Recognition of a carboxymuconolactone decarboxylase family protein by a nanobody

The target was a carboxymuconolactone decarboxylase family protein from Bacteroidota. The site lay mainly on helices, where aromatic and aliphatic side chains were interspersed with charged ones.

Target sequence: MKDKPPKRFQQFTEKYPEIAKAYFELGEAVHKAGPLDDRTRALVKIAISGASRQEGGFHAHVRKARMLGISKEEIQHVVLLSLPTLGFPTMMMLLSWVDDVFDKD

Starting nanobody (VHH): DVQLVESGGGLVQAGGSLRLSCAASGFTLRYYWMYWGRQAPGKGREWVSGIEPGSSSTAYASSVKGRFTISRDNAKNTLYLQMNNLKPEDTALYYCAREDIFFRRPSEVYWGQGTQVTVSS

In silico complex, binder last:
């Protein structure tokens, strides 16, 4: 299926290792900064990546949520909550991205 | 150039332990979403555990939570799965996987070749 991973990300982390290190350390610090549990953080990250229209990131967060035992129906509810803010076409796109994970995994 | 090579599988009795390794080459493992998956004979592939890039955030399938631990060693560029209190239903081919995340298209998962774990009763 995938014969060749994208080189842009790998080349960036190799060319700018100090930036890469700092970026991932920032992510760790943010992850640990507050009291939200794994389940709540997973749902929030689905919403953030969806609102930002980050398809690959959204898929990854849905996959993680599924691993944590979060049901498809709960994940769909996160997407439905976006409708008044993001609009119907975007909300429908996000529902299809949920289906990508549950139908193809 | 990019490779994931799993090892450490084998035959073990129920209640036993194994540690699986996934040696990564051609990329820096800690910058990717990394997973363990497994496939039992005649069944579909299921996700077992995952670890986020650059953090200690981990996730586990309910069937293995409390028994399995995912970890990585950045110096060795190697991902691990510690499997304790093994059960016959854990019998499967175990794969490690790297998820490539793209901004405007679906993520893609790159799987290793797998290592067999067989748990006898």
């Amino acid at each position: 299926m995938k014969d060749k991973p994208p080189k842009r990300f790998q080349q960036f982390t190799e060319k700018y290792p100090e930036i890469a290190k700092a970026y991932f350390e920032l992510g760790e610090a943010v992850h640990k900064a507050g009291p939200l549990d794994d389940r709540t953080r997973a749902l929030v990250k689905i919403a953030i990546s969806g609102a930002s229209r980050q398809e690959g990131g959204f898929h990854a967060h849905v996959r993680k949520a599924r691993m944590l035992g979060i049901s498809k129906e709960e994940i769909q509810h996160v997407v439905l909550l976006s409708l008044p803010t993001l609009g119907f076409p975007t909300m429908m796109m996000l529902l299809s991205w949920v289906d990508d994970v549950f139908d193809k995994d | 150039d990019v490779q994931l090579v799993e090892s450490g599988g084998g035959l073990v009795q129920a209640g036993g332990s194994l540690r699986l390794s996934c040696a990564a080459s051609g990329f820096t493992l800690r910058y990717y979403w990394m997973y363990w998956g497994r496939q039992a004979p005649g069944k579909g592939r299921e996700w077992v555990s995952g670890i986020e890039p650059g953090s200690s955030s981990t996730a586990y399938a309910s069937s293995v939570k409390g028994r399995f631990t995912i970890s990585r060693d950045n110096a060795k560029n190697t991902l691990y799965l510690q499997m304790n209190n093994l059960k016959p239903e854990d019998t499967a081919l175990y794969y490690c996987a790297r998820e490539d995340i793209f901004f405007r298209r679906p993520s893609e998962v790159y799987w290793g070749q797998g290592t067999q774990v067989t748990v006898s009763s």

All structures and effects on binding were computed, and none was measured experimentally. Residues are numbered sequentially along each chain, without an antibody numbering scheme.

In the starting model, the binder's CDR1 lay over target Phe9 and Phe24, CDR2 reached Glu28, His31 and Lys64, and CDR3 ran past Glu55, Gly56 and Arg63. Each mutant was compared with its parent, the best design at that point.

1. Introduced into the binder together, Tyr32→Asp and Pro106→Ser compromised the predicted affinity. In the parent, Tyr32 of CDR1 rested against target Phe9, and Pro106 of CDR3 against target Glu55 and His59. The mutant could not be placed reliably. Exchanging rings for small polar groups probably cost packing, but the two effects were not separated.

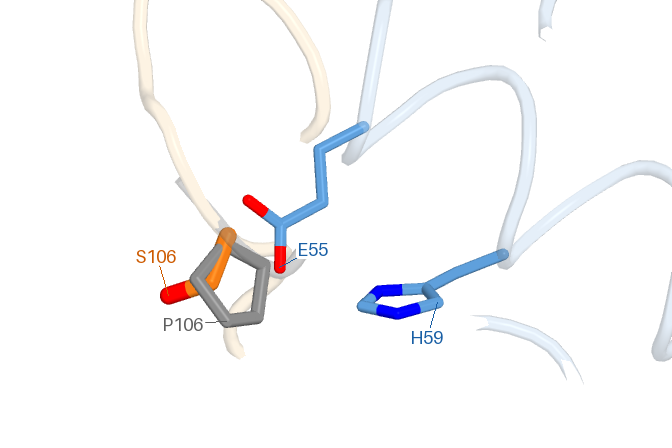
Pro106→Ser beside target Glu55 and His59, with the old side chain in gray, the new one in orange and target residues in blue. Only one of the repeated predictions is pictured each time, with dashes for its possible hydrogen bonds; some don't hold up in repeat predictions, and the text doesn't count them.

2. The mutant carrying Glu99→Met and Asp100→Asn showed diminished binding in the calculation. Of these CDR3 residues, Glu99 had formed a salt bridge with target Arg63 and touched Ala60, while Asp100 had lain against target Pro6. No dependable complex emerged. Methionine cannot form an ion pair with arginine, which is a plausible cause, although the second substitution may have contributed.

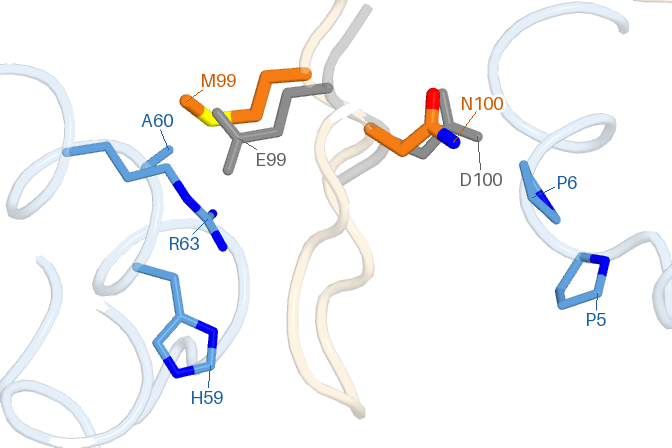
Glu99→Met and Asp100→Asn with target Pro5, Pro6, His59, Ala60 and Arg63.

3. Ser107→Glu was evaluated for its effect on binding, and the prediction was unfavorable. This CDR3 serine had sat against target Gly56, where the absence of a side chain allows a close approach. A longer, charged residue may have been hard to accommodate there, though the mutant's binding geometry remained uncertain.

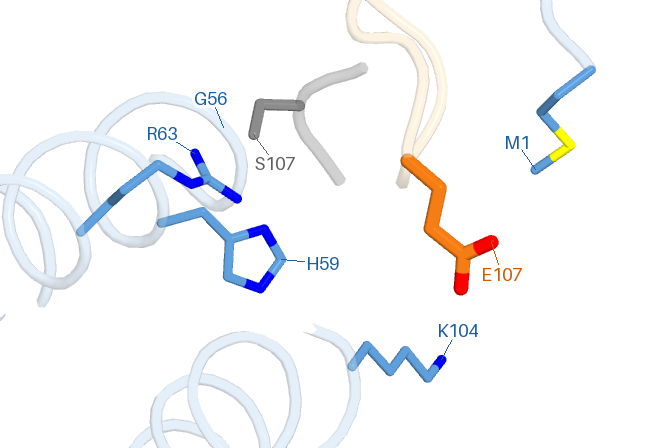
Ser107→Glu laid onto the parent's pose, with target Met1, Gly56, His59, Arg63 and Lys104.

4. Predicted binding with Tyr32→Arg worsened greatly. The tyrosine had packed against target Phe9, and no trustworthy arrangement was found for the mutant. Made alone, this substitution suggested that the phenylalanine is better matched by an aromatic neighbor than by a charged one, in keeping with the earlier mutant containing Asp32.

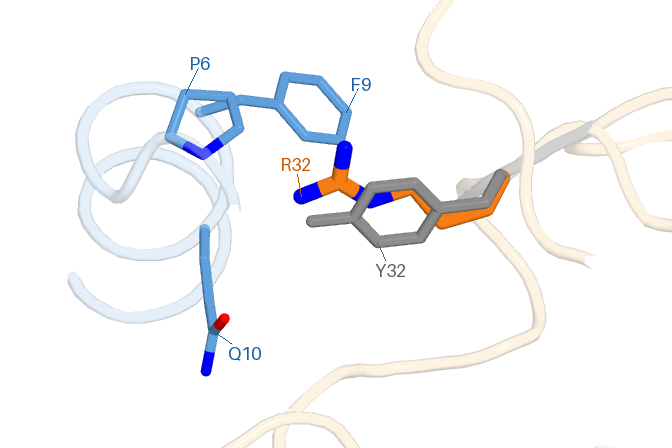
Tyr32→Arg superimposed on the parent's pose, near target Pro6, Phe9 and Gln10.

5. If Ser57→Asp were made, the model indicated, binding would probably be improved. The CDR2 serine had touched target His31 and hydrogen-bonded to Lys64. Aspartate kept the His31 contact and formed salt bridges with target Arg41 and Lys64. Placing a short acidic side chain among these basic groups apparently outweighed the loss of a hydrogen bond between binder Ser56 and target Glu28. This mutant became the parent.

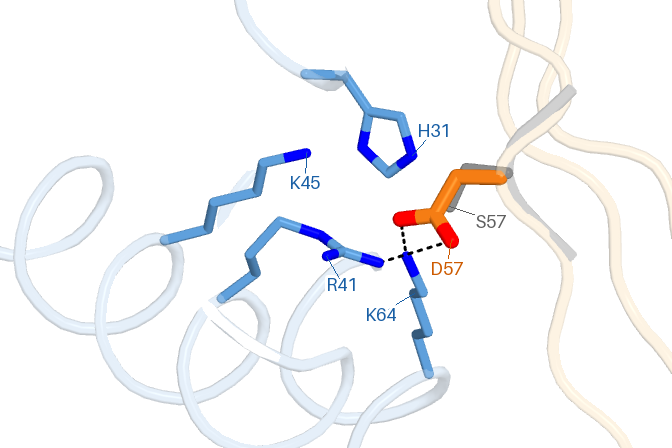
Ser57→Asp with target His31, Arg41, Lys45 and Lys64.

6. In silico, Pro106→Arg left affinity about the same. Where proline had packed against target Glu55 and His59, arginine retained His59, made a backbone hydrogen bond to Glu55 and formed a salt bridge with the target's Asp100. It also came close to target Lys104, so repulsion between like charges may have offset the gain. The parent was retained.

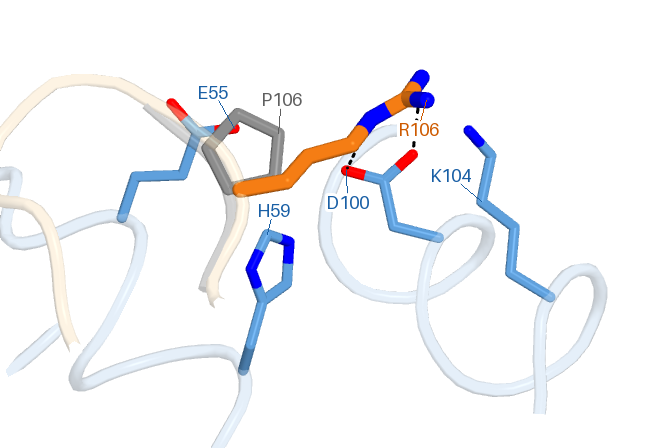
Pro106→Arg among target Glu55, His59, Asp100 and Lys104.

7. Introduced into CDR1, Arg30→Asn gave an improved computed affinity. Both side chains only grazed target Phe24, and binder Arg105 lost a backbone hydrogen bond to target Glu55, so the contacts did not account for the improvement. Asn30 was carried forward alongside Asp57.

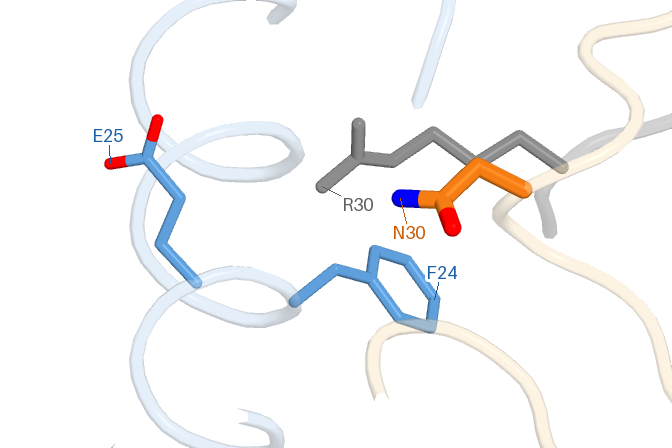
Arg30→Asn near target Phe24 and Glu25.

8. For mutant Gly54→Ala, modelled binding was diminished. The CDR2 glycine had made only glancing contact with target Phe24 and Glu28. Alanine packed against Phe24, but neighboring binder Ser55 lost its contact with target His31. Glycine permits backbone angles that other residues resist, and the added methyl group may have disturbed the loop.

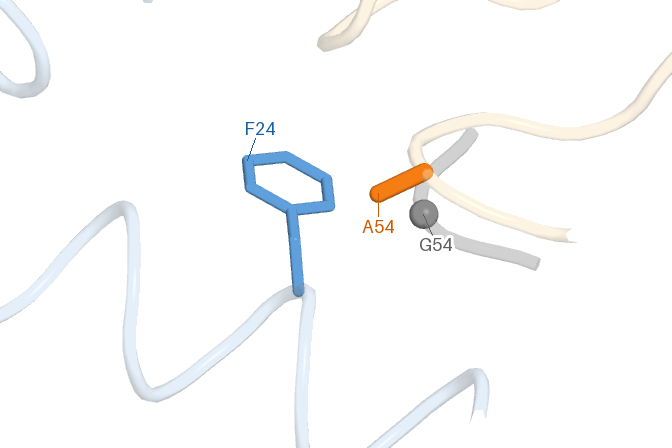
Gly54→Ala beside target Phe24.

9. Ser56→Tyr was evaluated in CDR2, and its computed effect was unfavorable. Serine had merely brushed target His31, whereas tyrosine lay against Glu28, His31 and Lys32, with a hydrogen bond to Glu28 and a backbone hydrogen bond to His31. These added contacts left the decline unexplained, although covering charged surface residues can cost more in lost hydration than it returns.

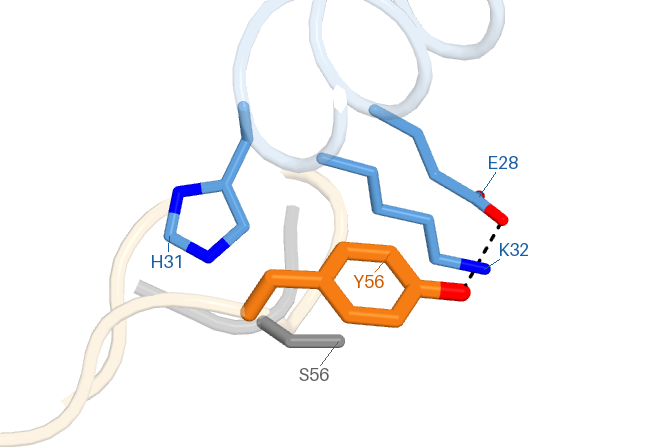
Ser56→Tyr with target Glu28, His31 and Lys32.

10. Binding with Asn30→Tyr and Ser56→Tyr together was predicted to worsen. Both parent residues had scarcely reached the target. Tyr30 now packed against target Phe24 and Glu28 and hydrogen-bonded to the latter, which Tyr56 also touched. Binder Arg105 regained its backbone hydrogen bond to target Glu55, while binder Ser55 parted from target His31. Since Tyr56 had been unfavorable alone, the result showed only that Tyr30 did not rescue it.

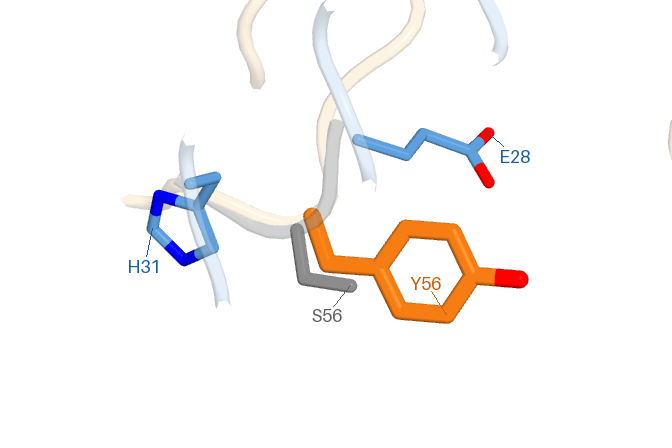
Ser56→Tyr in the double mutant, with target Glu28 and His31.

11. If Asn30→Met and Asp57→Gln were made, binding was expected to be severely compromised. In this parent, Asn30 only skimmed target Phe24, whereas Asp57 touched His31 and formed salt bridges with target Arg41, Lys45 and Lys64. The mutant gave no credible bound structure. Loss of the negative charge was the likelier cause, given the earlier gain from Asp57, but an effect of methionine could not be excluded.

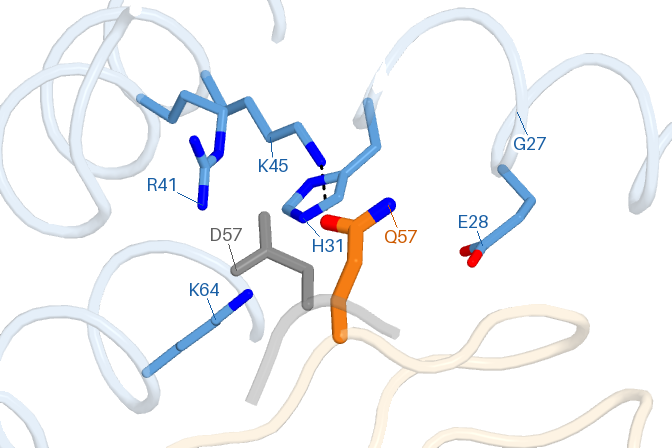
Asp57→Gln with target Gly27, Glu28, His31, Arg41, Lys45 and Lys64.

12. In silico, Glu99→Asn lowered affinity for the target. Glutamate had packed against target Ala60 and paired with Arg63, which the shorter, neutral asparagine hardly reached. Together with the earlier mutant containing Met99, this suggested that the position needs a negative charge within reach of the arginine.

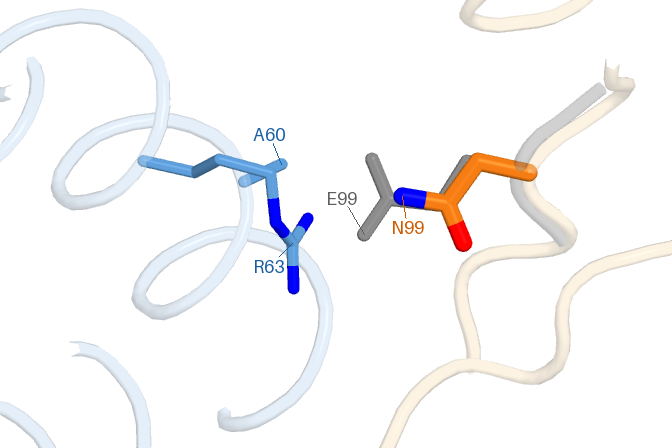
Glu99→Asn beside target Ala60 and Arg63.

13. Introduced together, Trp33→Asn and Ala59→Leu gave a much poorer predicted affinity. Trp33 of CDR1 had covered target Ala60, His61 and Lys64, and Ala59 of CDR2 had fitted against target Met67 and Leu68. The mutant's position on the target was unresolved. Asparagine could hardly replace the broad indole surface, and leucine may have crowded the helix, but neither substitution was tested alone.

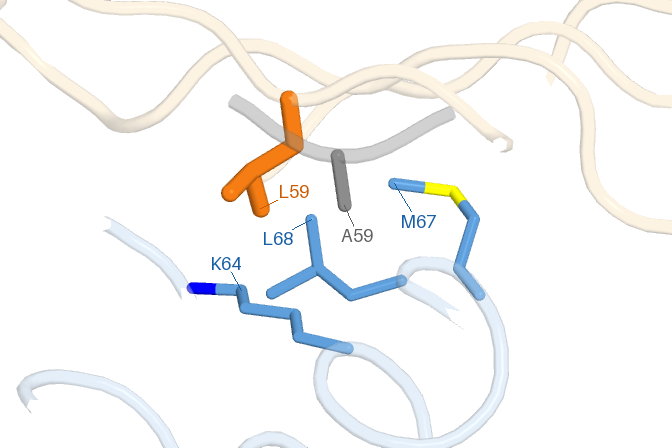
Ala59→Leu with target Lys64, Met67 and Leu68.

14. In the mutant bearing Ile101→Val and Val109→Ile, both in CDR3, computed binding was enhanced. Ile101 had touched target Gly56 and Gly57, and the smaller valine kept only Gly56. Position 109, previously without a steady partner, just reached target Arg63. In CDR2, Ser55 gained contact with target Glu28, and Ser56 a hydrogen bond to target His31. The binder may have settled slightly differently, though neither substitution could be credited individually. Both passed into the new parent.

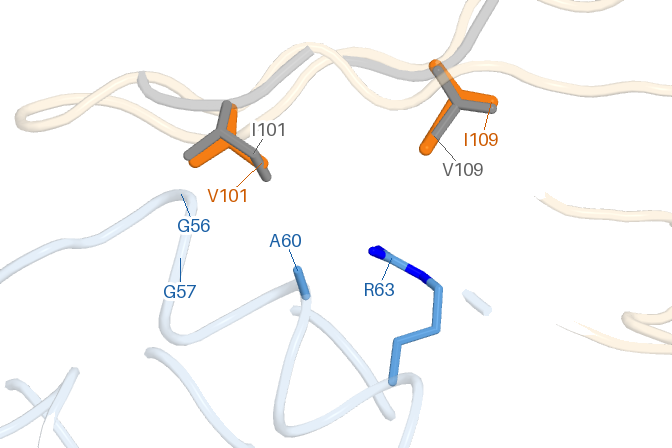
Ile101→Val and Val109→Ile with target Gly56, Gly57, Ala60 and Arg63.

15. Phe103→Gly was evaluated in CDR3, and the prediction was favorable. Phenylalanine had lain against target Gln54 and shared a main-chain hydrogen bond with Glu55, while glycine only grazed target Phe9. Elsewhere, binder Phe102 gained packing against target Phe9, Val101 reached target Gly57, and Tyr35 hydrogen-bonded to target Arg63. In exchange, binder Glu99 and Pro106 left target Ala60 and Glu55, respectively, and Phe102 lost its main-chain bond to target Gly56. Glycine's flexibility may have let the loop seat the adjacent aromatic ring better. The substitution was kept.

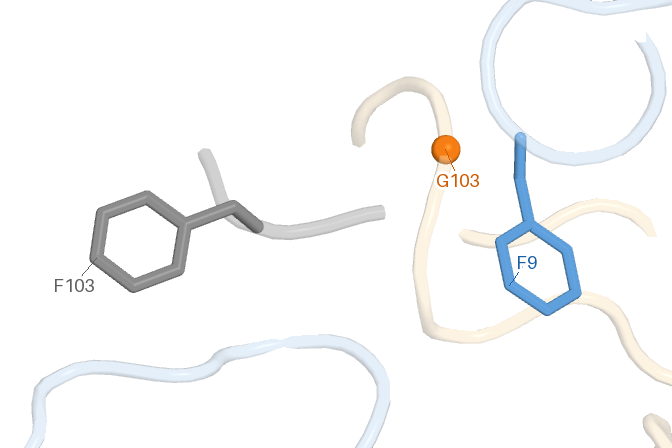
Phe103→Gly near target Phe9, with the previous binder laid onto the new pose.

16. Modelled binding with Pro53→Ile worsened sharply. Both residues packed against target Phe24. Binder Glu52 lost its packing against target Lys64 and Ser56 its hydrogen bond to target His31, while Glu99 regained target Ala60. These modest shifts did not fully explain so large a decline. Proline may have held CDR2 in a shape that isoleucine could not maintain.

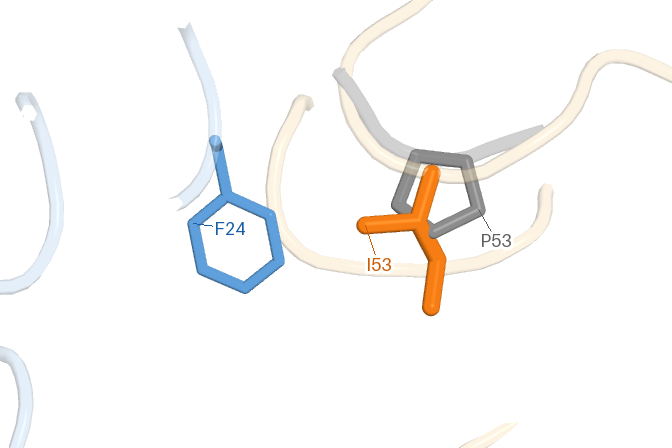
Pro53→Ile beside target Phe24.

The best design was mutant 15, which combined Arg30→Asn, Ser57→Asp, Ile101→Val, Phe103→Gly and Val109→Ile. It was predicted to bind far better than the starting nanobody, and its interface was modelled with confidence.

Final sequence: DVQLVESGGGLVQAGGSLRLSCAASGFTLNYYWMYWGRQAPGKGREWVSGIEPGSSDTAYASSVKGRFTISRDNAKNTLYLQMNNLKPEDTALYYCAREDVFGRRPSEIYWGQGTQVTVSS

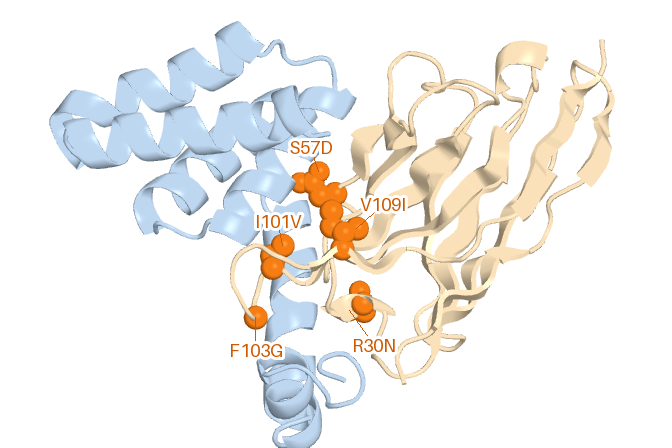
The whole final complex, with the target in pale blue, the binder in pale orange and side chains that differ from the start as orange spheres.

Overall, the predictions favored a binder that met the target's basic residues with carboxylates: Asp57 facing Arg41, Lys45 and Lys64, Glu52 sharing those lysines, and Glu99 facing Arg63. Aromatic side chains supplied much of the packing. Binder Tyr31, Tyr32 and Phe102 covered the target surface around Phe9 and Phe24, while Trp33, Tyr35 and framework Trp47 lay along the target helix from Ala60 to Met67, although of these only Tyr32 was varied alone.

In the loops, the predictions favored Pro53, Gly54 and Gly103, small serines at 56 and 107, asparagine over arginine at 30, and Val101 together with Ile109. They argued against removing the charge at 57 or 99, placing a charge at 32, or adding bulk at 53, 54, 56 or 107, even where a larger side chain touched more of the target.